Side-chain choices for a minibinder against Inhibitor of KinA

This site on Inhibitor of KinA, a protein from Bacillaceae, mixes greasy and polar chemistry. Its strands and loops carry leucines, valines and phenylalanines interspersed with threonines, asparagines and aspartates, and a binder has to cover the former without leaving the latter short of hydrogen-bond partners. The binder here is a helical minibinder of 77 residues. Nothing has been measured, and all structures and outcomes below are computed predictions.

Target sequence: MQKIFPLNDQSITVSFGDVIDLNINRNAQQLYRKILELNDPYIIDVVPTYTNVTVFFNHKLISYNEMEDKLKGLIEELTSQSDEVKTKIIHIPVYYDGPDLERVAQYNHITTDEVIKRHVDGQYQVYMIGFLPGFPYLGGLDEQLATPRLNQPRPKTPAGSVGIANHQTGIYSVESPGGWNIIGYTPISIFDLEKEQPFLFQAGDVLKFYEISKLQLDEGQQPEVEWLDENY

Starting binder: SEKRREKQMRFLFILLAYLQQPGIFELDKKILLEILRLIAKYEDKEIDLKDVIKAFFSSESLKEFLEKFKKILKKYD

The predicted pose of the binder on its target:
Amino acid sequence: MQKIFPLNDQSITVSFGDVIDLNINRNAQQLYRKILELNDPYIIDVVPTYTNVTVFFNHKLISYNEMEDKLKGLIEELTSQSDEVKTKIIHIPVYYDGPDLERVAQYNHITTDEVIKRHVDGQYQVYMIGFLPGFPYLGGLDEQLATPRLNQPRPKTPAGSVGIANHQTGIYSVESPGGWNIIGYTPISIFDLEKEQPFLFQAGDVLKFYEISKLQLDEGQQPEVEWLDENY
Amino acid sequence: SEKRREKQMRFLFILLAYLQQPGIFELDKKILLEILRLIAKYEDKEIDLKDVIKAFFSSESLKEFLEKFKKILKKYD
């Protein structure tokens, strides 16, 4: 059951739930697309997250209650439509030689080979468009890999670093400081502000990681895309 | 430029939406509203968004993030 609430009189959030769930995320993405299709001149911006859509609007031109009623109408349309959204699996190459690979293994009482195997075996749902590392964009981390953040964050973690923090895994999209346990590196670029489409991933995508050699990392191994059709 | 400003505002609104998600930080509407107010106040400044990203990752609470965000924005006064 969705909830609708304000931050202030110029913003409305529609929440479809508070758990990681593909159907919840698809509802958020459908609502987002329907709002964009309105081309409503009173809307300043619309931002989807994994369970929510937040609408920023000009309260001097449309009231909160009027905008809320409009959104409720669109929500009713979601429950009546068949979704034709294509889903894809993006296979991400990873060289598993991160400085914290052994830390993750020791914390969980398994070998580094088992860390790699479990990470590769996972399927990781992309829940929202992001400019930040994959946390909290990816769900599905094996509980035997969950590892607390570093006590002292690294001041400089390269873009493409693949890591684990608590119950989440992800990819550093830009060079930044952080406390993730870095288990490997990918040569792909998932975020570039200079591009018209700065994000590689979209909500609804599924990621799978696979192991590559140092040579493949240095040669810039590209991701592989596998399309799934949800409407057979 | 207007395109640069639009990309910056889009970025900051995405960040604000993330800060509202359960499980990121403990929610505090007063702090979220102040962050929104600051986003609007500095709308016409070309903020170094890498500094904002660093502040997000180095913070353990909304309060800590707000304090770092204010320090970043002071550069543009």
């Amino acid at each position: 059951m969705q909830k609708i609430f304000p931050l202030n009189d110029q913003s409305i959030t529609v929440s479809f739930g508070d758990v990681i769930d593909l159907n919840i995320n698809r509802n958020a993405q459908q609502l987002y697309r329907k709002i964009l299709e309105l081309n409503d001149p009173y809307i300043i911006d619309v931002v989807p997250t994994y369970t929510n859509v937040t609408v920023f609007f000009n309260h001097k031109l449309i009231s909160y209650n009027e905008m809320e009623d409009k959104l409720k109408g669109l929500i009713e349309e979601l429950t009546s439509q068949s979704d034709e959204v294509k889903t894809k699996i993006i296979h991400i190459p990873v060289y598993y030689d991160g400085p914290d690979l052994e830390r993750v293994a020791q914390y969980n009482h398994i070998t580094t080979d088992e860390v790699i195997k479990r990470h590769v075996d996972g399927q990781y749902q992309v829940y929202m468009i992001g400019f930040l590392p994959g946390f909290p964009y990816l769900g599905g981390l094996d509980e035997q890999l969950a590892t607390p953040r570093l006590n002292q964050p690294r001041p400089k973690t390269p873009a493409g670093s693949v890591g684990i923090a608590n119950h989440q895994t992800g990819i550093y999209s830009v060079e930044s400081p952080g406390g993730w346990n870095i288990i490997g590196y990918t040569p792909i670029s998932i975020f570039d502000l200079e591009k018209e489409q700065p994000f590689l991933f979209q909500a609804g995508d599924v990621l799978k990681f696979y192991e590559i050699s140092k040579l493949q990392l240095d040669e810039g191994q590209q991701p592989e895309v596998e399309w799934l059709d949800e409407n057979y | 430029s207007e395109k640069r400003r639009e990309k910056q505002m889009r970025f900051l609104f995405i960040l604000l939406a993330y800060l509202q998600q359960p499980g990121i930080f403990e929610l505090d509407k007063k702090i979220l509203l102040e962050i929104l107010r600051l986003i609007a106040k500095y709308e016409d400044k070309e903020i170094d968004l890498k500094d904002v990203i660093k502040a997000f990752f180095s913070s353990e609470s909304l309060k800590e993030f707000l304090e770092k965000f204010k320090k970043i924005l002071k550069k543009y006064d």

Each mutant is built on the best design so far, the incumbent, and compared with it. Target residues are always labelled as such, and all others belong to the binder.

Ile14→Phe, in helix 1, is predicted to be neutral. Neither the starting design nor this mutant can be placed reliably on the target, so there are no contacts to interpret. The starting design remains the incumbent.

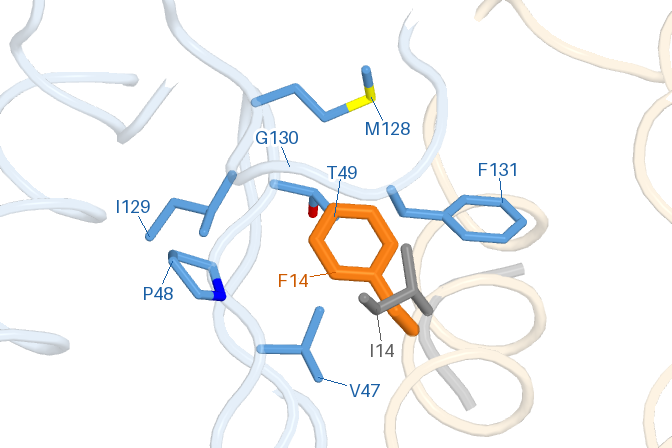
Ile14→Phe, with the old side chain in gray, the new one in orange and target residues, including Val47, Met128 and Phe131, in blue. The close-ups each come from a single predicted structure, whose polar contacts are dashed; a bond that most other predictions lack is treated as absent in the text.

Phe13→Ile + Ile14→Phe + Leu15→Val ranks worse and is dropped. These replacements reshape a hydrophobic stretch of helix 1, but with the binding mode still uncertain, contacts cannot explain the decline.

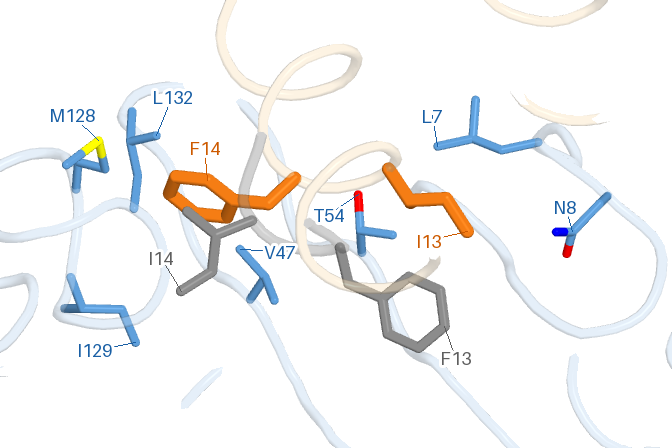
Ile14→Phe and Phe13→Ile, with target residues including Leu7, Val47 and Met128.

Ala40→Tyr, in helix 2, ranks far better and becomes the incumbent. The binder now takes a well-defined position, although Tyr40 only grazes target Gln10 and Ile44. A longer side chain may help by reaching a surface that alanine cannot, but such light contact does not fully explain so large a gain.

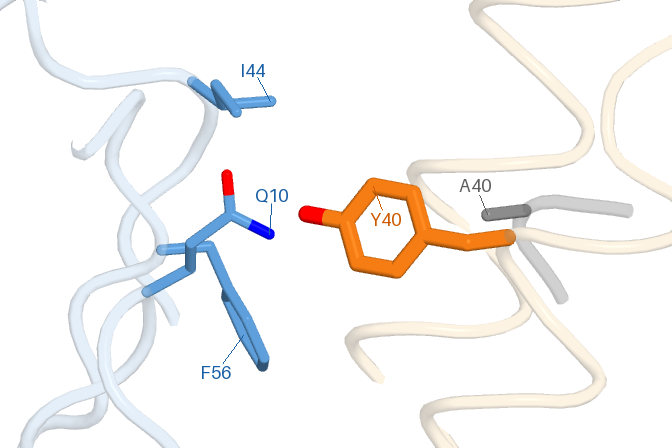
Ala40→Tyr beside target Gln10, Ile44 and Phe56.

Arg10→Lys + Phe13→Val + Leu36→Tyr is predicted to be strongly deleterious. In the incumbent, Arg10 on helix 1 forms a salt bridge with target Asp45 and a hydrogen bond to the backbone of target Val46. Phe13 lies against target Ile44, Asp45 and Phe56, while Leu36 on helix 2 meets target Leu7. The mutant has no dependable placement, and the blame cannot be divided among its replacements.

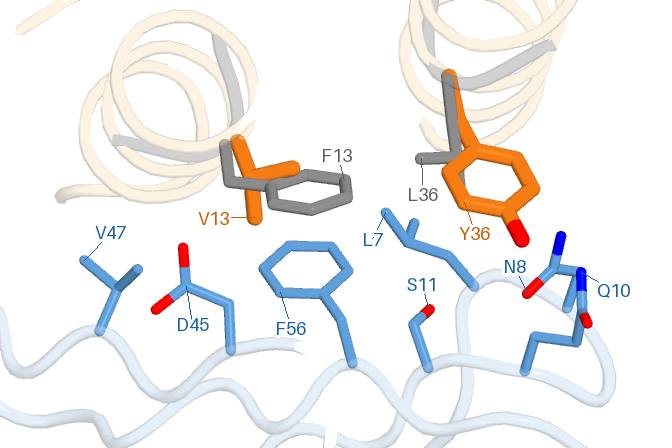
Leu36→Tyr and Phe13→Val, overlaid on the earlier design's pose, near target Leu7, Asp45 and Phe56.

With Arg10→Asn + Ala17→Asn + Leu36→Asp, the design ranks far worse, and its position again becomes uncertain. Asparagine cannot supply the charge of Arg10. Polar groups also arrive where Ala17, on helix 1, rests on target Val47 and where Leu36 touches target Leu7. Stripping water from such groups against hydrocarbon is a plausible additional cost.

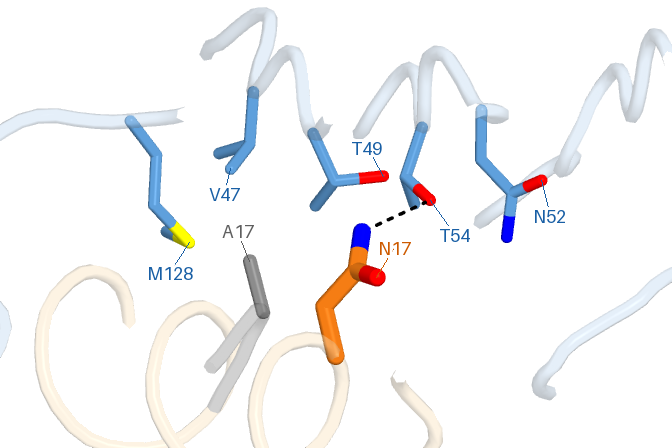
Ala17→Asn among target residues including Val47, Thr49 and Thr54.

Gln20→Phe gives a much lower predicted affinity. Gln20, at the end of helix 1, hydrogen-bonds to target Thr13, whereas the phenylalanine mutant finds no convincing binding mode. The ring cannot make that bond and is bulkier, so lost polarity, crowding or both could be responsible.

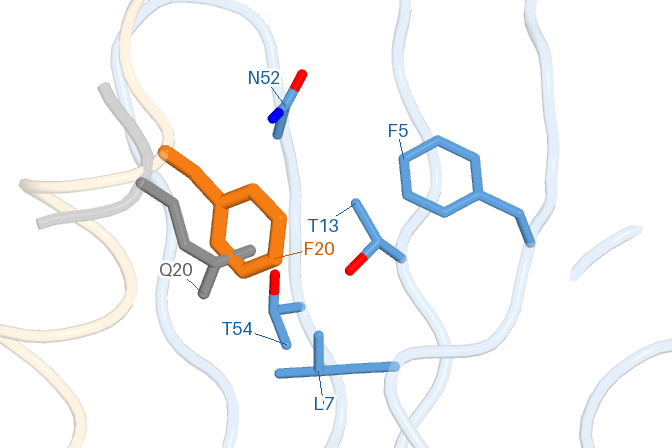
Gln20→Phe near target Leu7, Thr13 and Thr54.

Arg10→Phe on its own ranks far worse. Phenylalanine can reproduce neither the salt bridge to target Asp45 nor the hydrogen bond to the backbone of target Val46, and the binder no longer settles in a clear position. Because the replacement is isolated, it suggests that losing Arg10 also contributes to the earlier combined results.

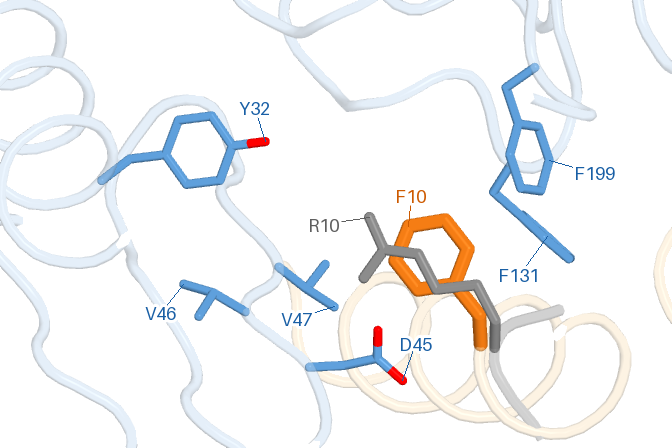
Arg10→Phe with target Asp45, Val46 and Phe199 among the residues drawn.

Leu33→Lys, in helix 2, is predicted to be beneficial and is carried forward. Leucine touches target Asn8, while lysine lies along both target Leu7 and Asn8. Its methylene chain and charged tip probably suit a spot that is partly greasy and partly polar. Elsewhere, Gln20 gains packing against target Leu7 and Thr13 and a hydrogen bond to target Thr54, while Leu36 leaves target Leu7, so some of the benefit may be indirect.

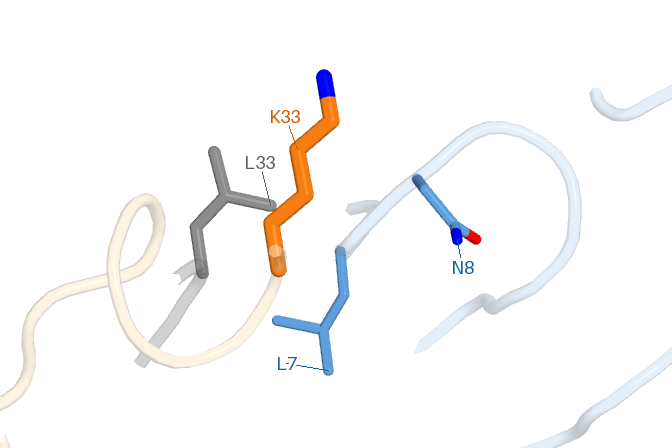
Leu33→Lys alongside target Leu7 and Asn8.

Arg37→Asp, a turn further along helix 2, leaves the ranking about the same. Arginine has no persistent target partner, and aspartate adds a hydrogen bond to target Asn8. An exposed hydrogen bond often just replaces one to water, which may be the case here. The incumbent keeps Arg37.

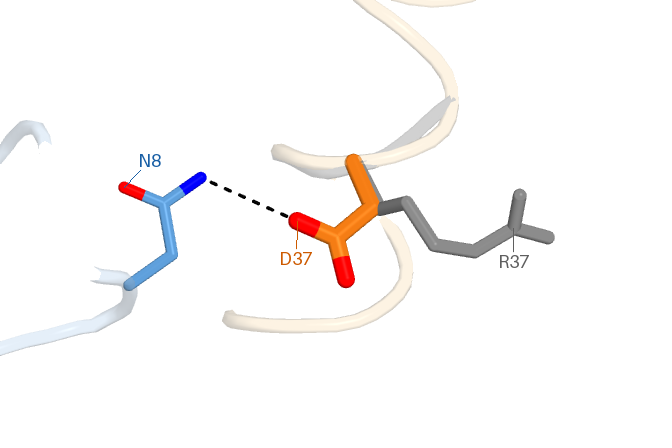
Arg37→Asp near target Asn8, with the old binder overlaid on the new pose.

For Ile14→Met + Tyr18→Lys + Lys29→Arg, predicted affinity is much lower. Tyr18, on helix 1, sits against target Thr49, Met128, Ile129, Phe131 and Leu132 and hydrogen-bonds to the backbone of target Ile129. Lysine loses that bond and brings a charge among target Met128, Leu132 and Tyr137. Met14 keeps the isoleucine's contacts with target Val47 and Phe131 but loses target Phe199, and position 29 in helix 2 touches target Phe5 either way. The tyrosine replacement is the likeliest cause, though it is not tested alone.

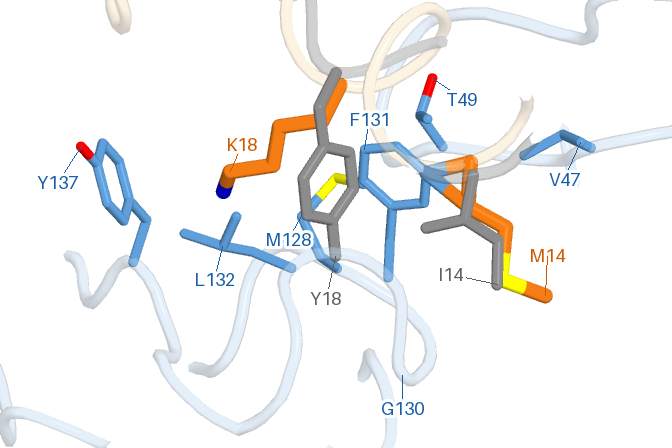
Tyr18→Lys and Ile14→Met, with target residues including Val47, Met128, Phe131 and Tyr137.

Lys7→Ile + Phe11→Leu + Arg37→Asp ranks better, and all three replacements enter the incumbent. In helix 1, position 7 trades a hydrogen bond to the backbone of target Lys195 for a place among target Phe191, Leu193, Pro198 and Phe199. Leu11 retains the phenylalanine's contacts with target Phe131 and Phe199 and exchanges target Phe191 for target Pro133. Asp37 again bonds to target Asn8.

The binder also shifts. Lys3 takes over the bond to target Lys195, Leu15 reaches target Phe131 and Tyr40 bonds to the backbone of target Gln10, while a few contacts disappear, including that of Tyr18 with target Leu132. Since Arg37→Asp alone is neutral, a better hydrophobic fit at positions 7 and 11 is the reasonable inference, although their shares cannot be separated.

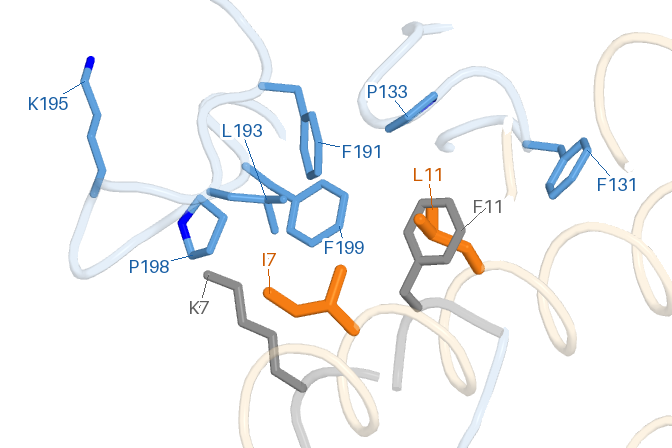
Lys7→Ile and Phe11→Leu, with target residues including Phe131, Phe191, Leu193 and Phe199.

Lys3→Tyr + Phe13→Tyr + Leu16→Asp, all in helix 1, is predicted to be highly deleterious. Both tyrosines preserve their predecessors' contacts, and Tyr3 even adds target Pro198. Leu16 covers target Leu7 and Phe56, but aspartate reaches only the latter, and a carboxylate on that nonpolar patch is probably costly. Gln20 also loses its bond to target Thr54.

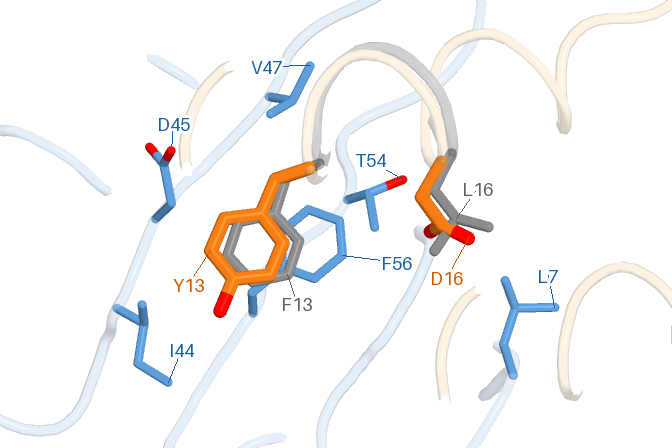
Phe13→Tyr and Leu16→Asp near target Leu7, Ile44, Asp45 and Phe56.

Tyr40→Met is neutral in the prediction, so tyrosine stays. Methionine still rests against target Gln10, but gives up the hydrogen bond to its backbone and the contact with target Ile44. Taken with the alanine comparison, this suggests that reach matters more here than the ring or its hydroxyl.

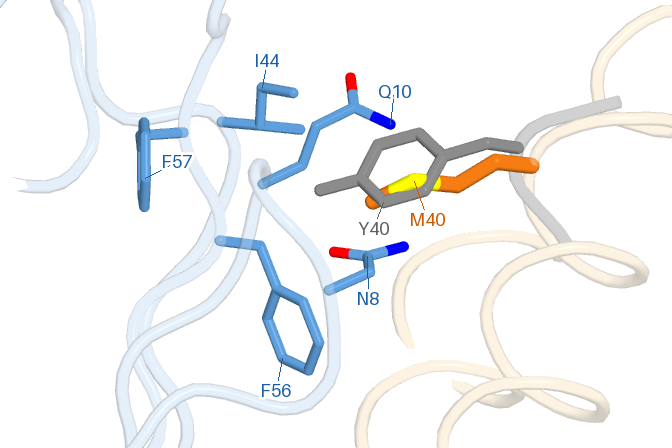
Tyr40→Met next to target Gln10, Ile44 and Phe56.

The mutant Arg10→Tyr + Lys29→Met + Phe57→Val ranks far worse. Tyr10 leans on target Asp45 and Phe199 without the arginine's salt bridge or backbone hydrogen bond, and Gln20 loses its bond to target Thr54. Met29 keeps the lysine's contacts with target Phe5 and Leu7, while position 57, in helix 3, only brushes the target before and after. That points toward position 10, in line with Arg10→Phe.

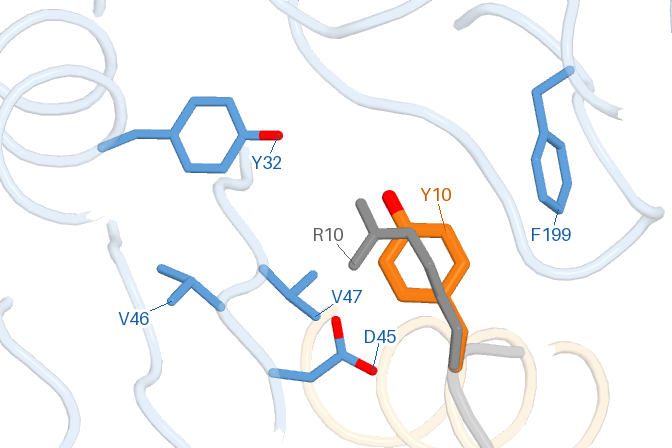
Arg10→Tyr beside target Asp45, Val46 and Phe199.

Arg10→Lys + Leu32→Ile + Tyr40→Trp lowers predicted affinity sharply. Lysine keeps the salt bridge to target Asp45 and touches target Phe199, but misses the backbone of target Val46. Position 32, in helix 2, stays on target Leu7, and Trp40 holds target Ile44 while losing target Gln10. The bond from Gln20 to target Thr54 goes too. Charge alone may be insufficient at position 10, since arginine's guanidinium can serve two partners more readily, but the bulky tryptophan could also be responsible.

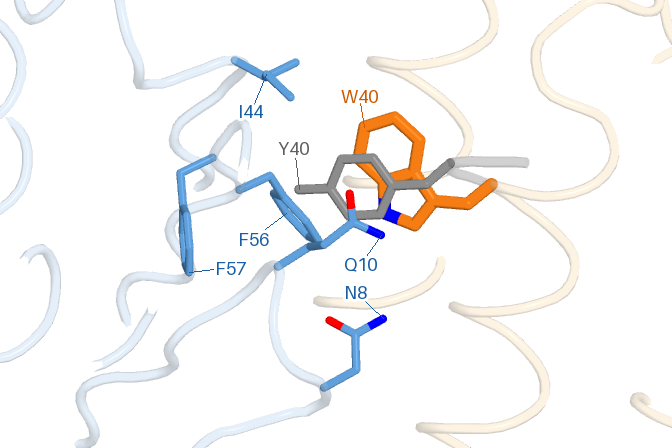
Tyr40→Trp near target Gln10, Ile44 and Phe56.

Ile14→Glu + Leu15→His + Leu16→Phe is predicted to be strongly deleterious. Ile14 fits against target Val47, Gly130 and Phe131, of which glutamate retains only the valine. His15 makes scant contact with target Phe131, where leucine sits closely, and Phe16 keeps target Leu7 and Phe56. The Arg10 salt bridge is lost as well. The polar replacements probably suit this hydrophobic surface poorly, though neither is isolated.

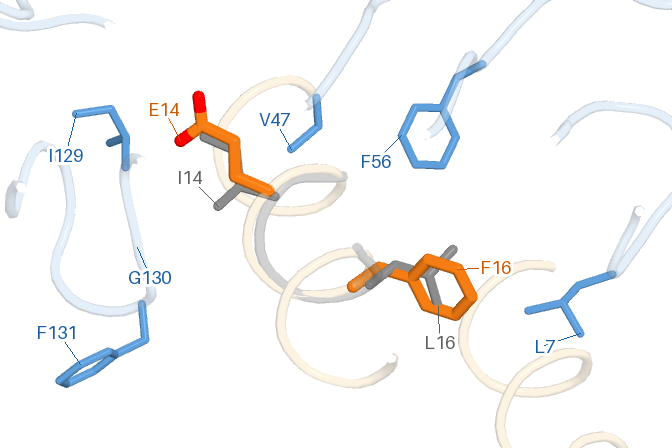
Ile14→Glu and Leu16→Phe, with target residues including Leu7, Val47, Phe56 and Phe131.

Ile7→Ala + Arg10→Trp + Phe13→Asp ranks far worse, with no trustworthy placement on the target. Alanine offers little to the cluster around target Phe191, tryptophan cannot form the salt bridge, and aspartate puts a negative charge where Phe13 adjoins target Asp45. Any of these could contribute.

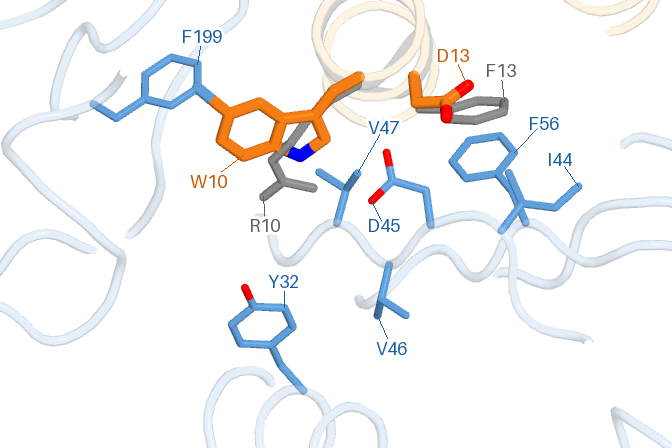
Arg10→Trp and Phe13→Asp near target Ile44, Asp45, Val46 and Phe56.

The best design overall carries Lys7→Ile + Phe11→Leu + Leu33→Lys + Arg37→Asp + Ala40→Tyr. It ranks far better than the start and has a confidently predicted interface.

Final binder: SEKRREIQMRLLFILLAYLQQPGIFELDKKILKEILDLIYKYEDKEIDLKDVIKAFFSSESLKEFLEKFKKILKKYD

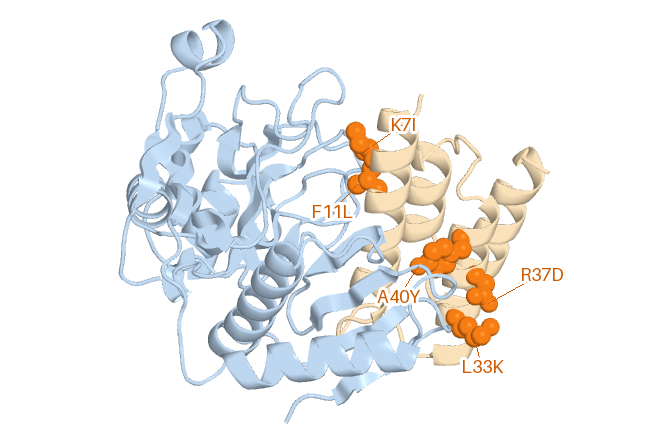
The final complex, with the target in pale blue, the binder in pale orange and the side chains that differ from the start as orange spheres.

The predictions favor a binder whose first helix carries most of the interface on a hydrophobic face. Ile7 and Leu11 cover the loops around target Phe131, Phe191 and Phe199, while Phe13, Ile14, Leu16 and Ala17 cover target Leu7, Ile44, Val47 and Phe56, and Tyr18 meets target Met128 and Tyr137. Support for these choices comes mainly from contacts and combined replacements. Single replacements give more direct support to two polar residues, Arg10 facing target Asp45 and Val46, and Gln20 facing target Thr13 and Thr54. Gln21 adds hydrogen bonds around target Thr49 and Thr51 but is never varied.

On helix 2, the predictions favor lysine over leucine at position 33 and a long side chain such as tyrosine or methionine at 40, while 37 accepts arginine or aspartate. They argue against replacing Arg10, putting phenylalanine at 20, leaving alanine at 40, or introducing charged or strongly polar groups along the hydrophobic stretch from 13 to 18.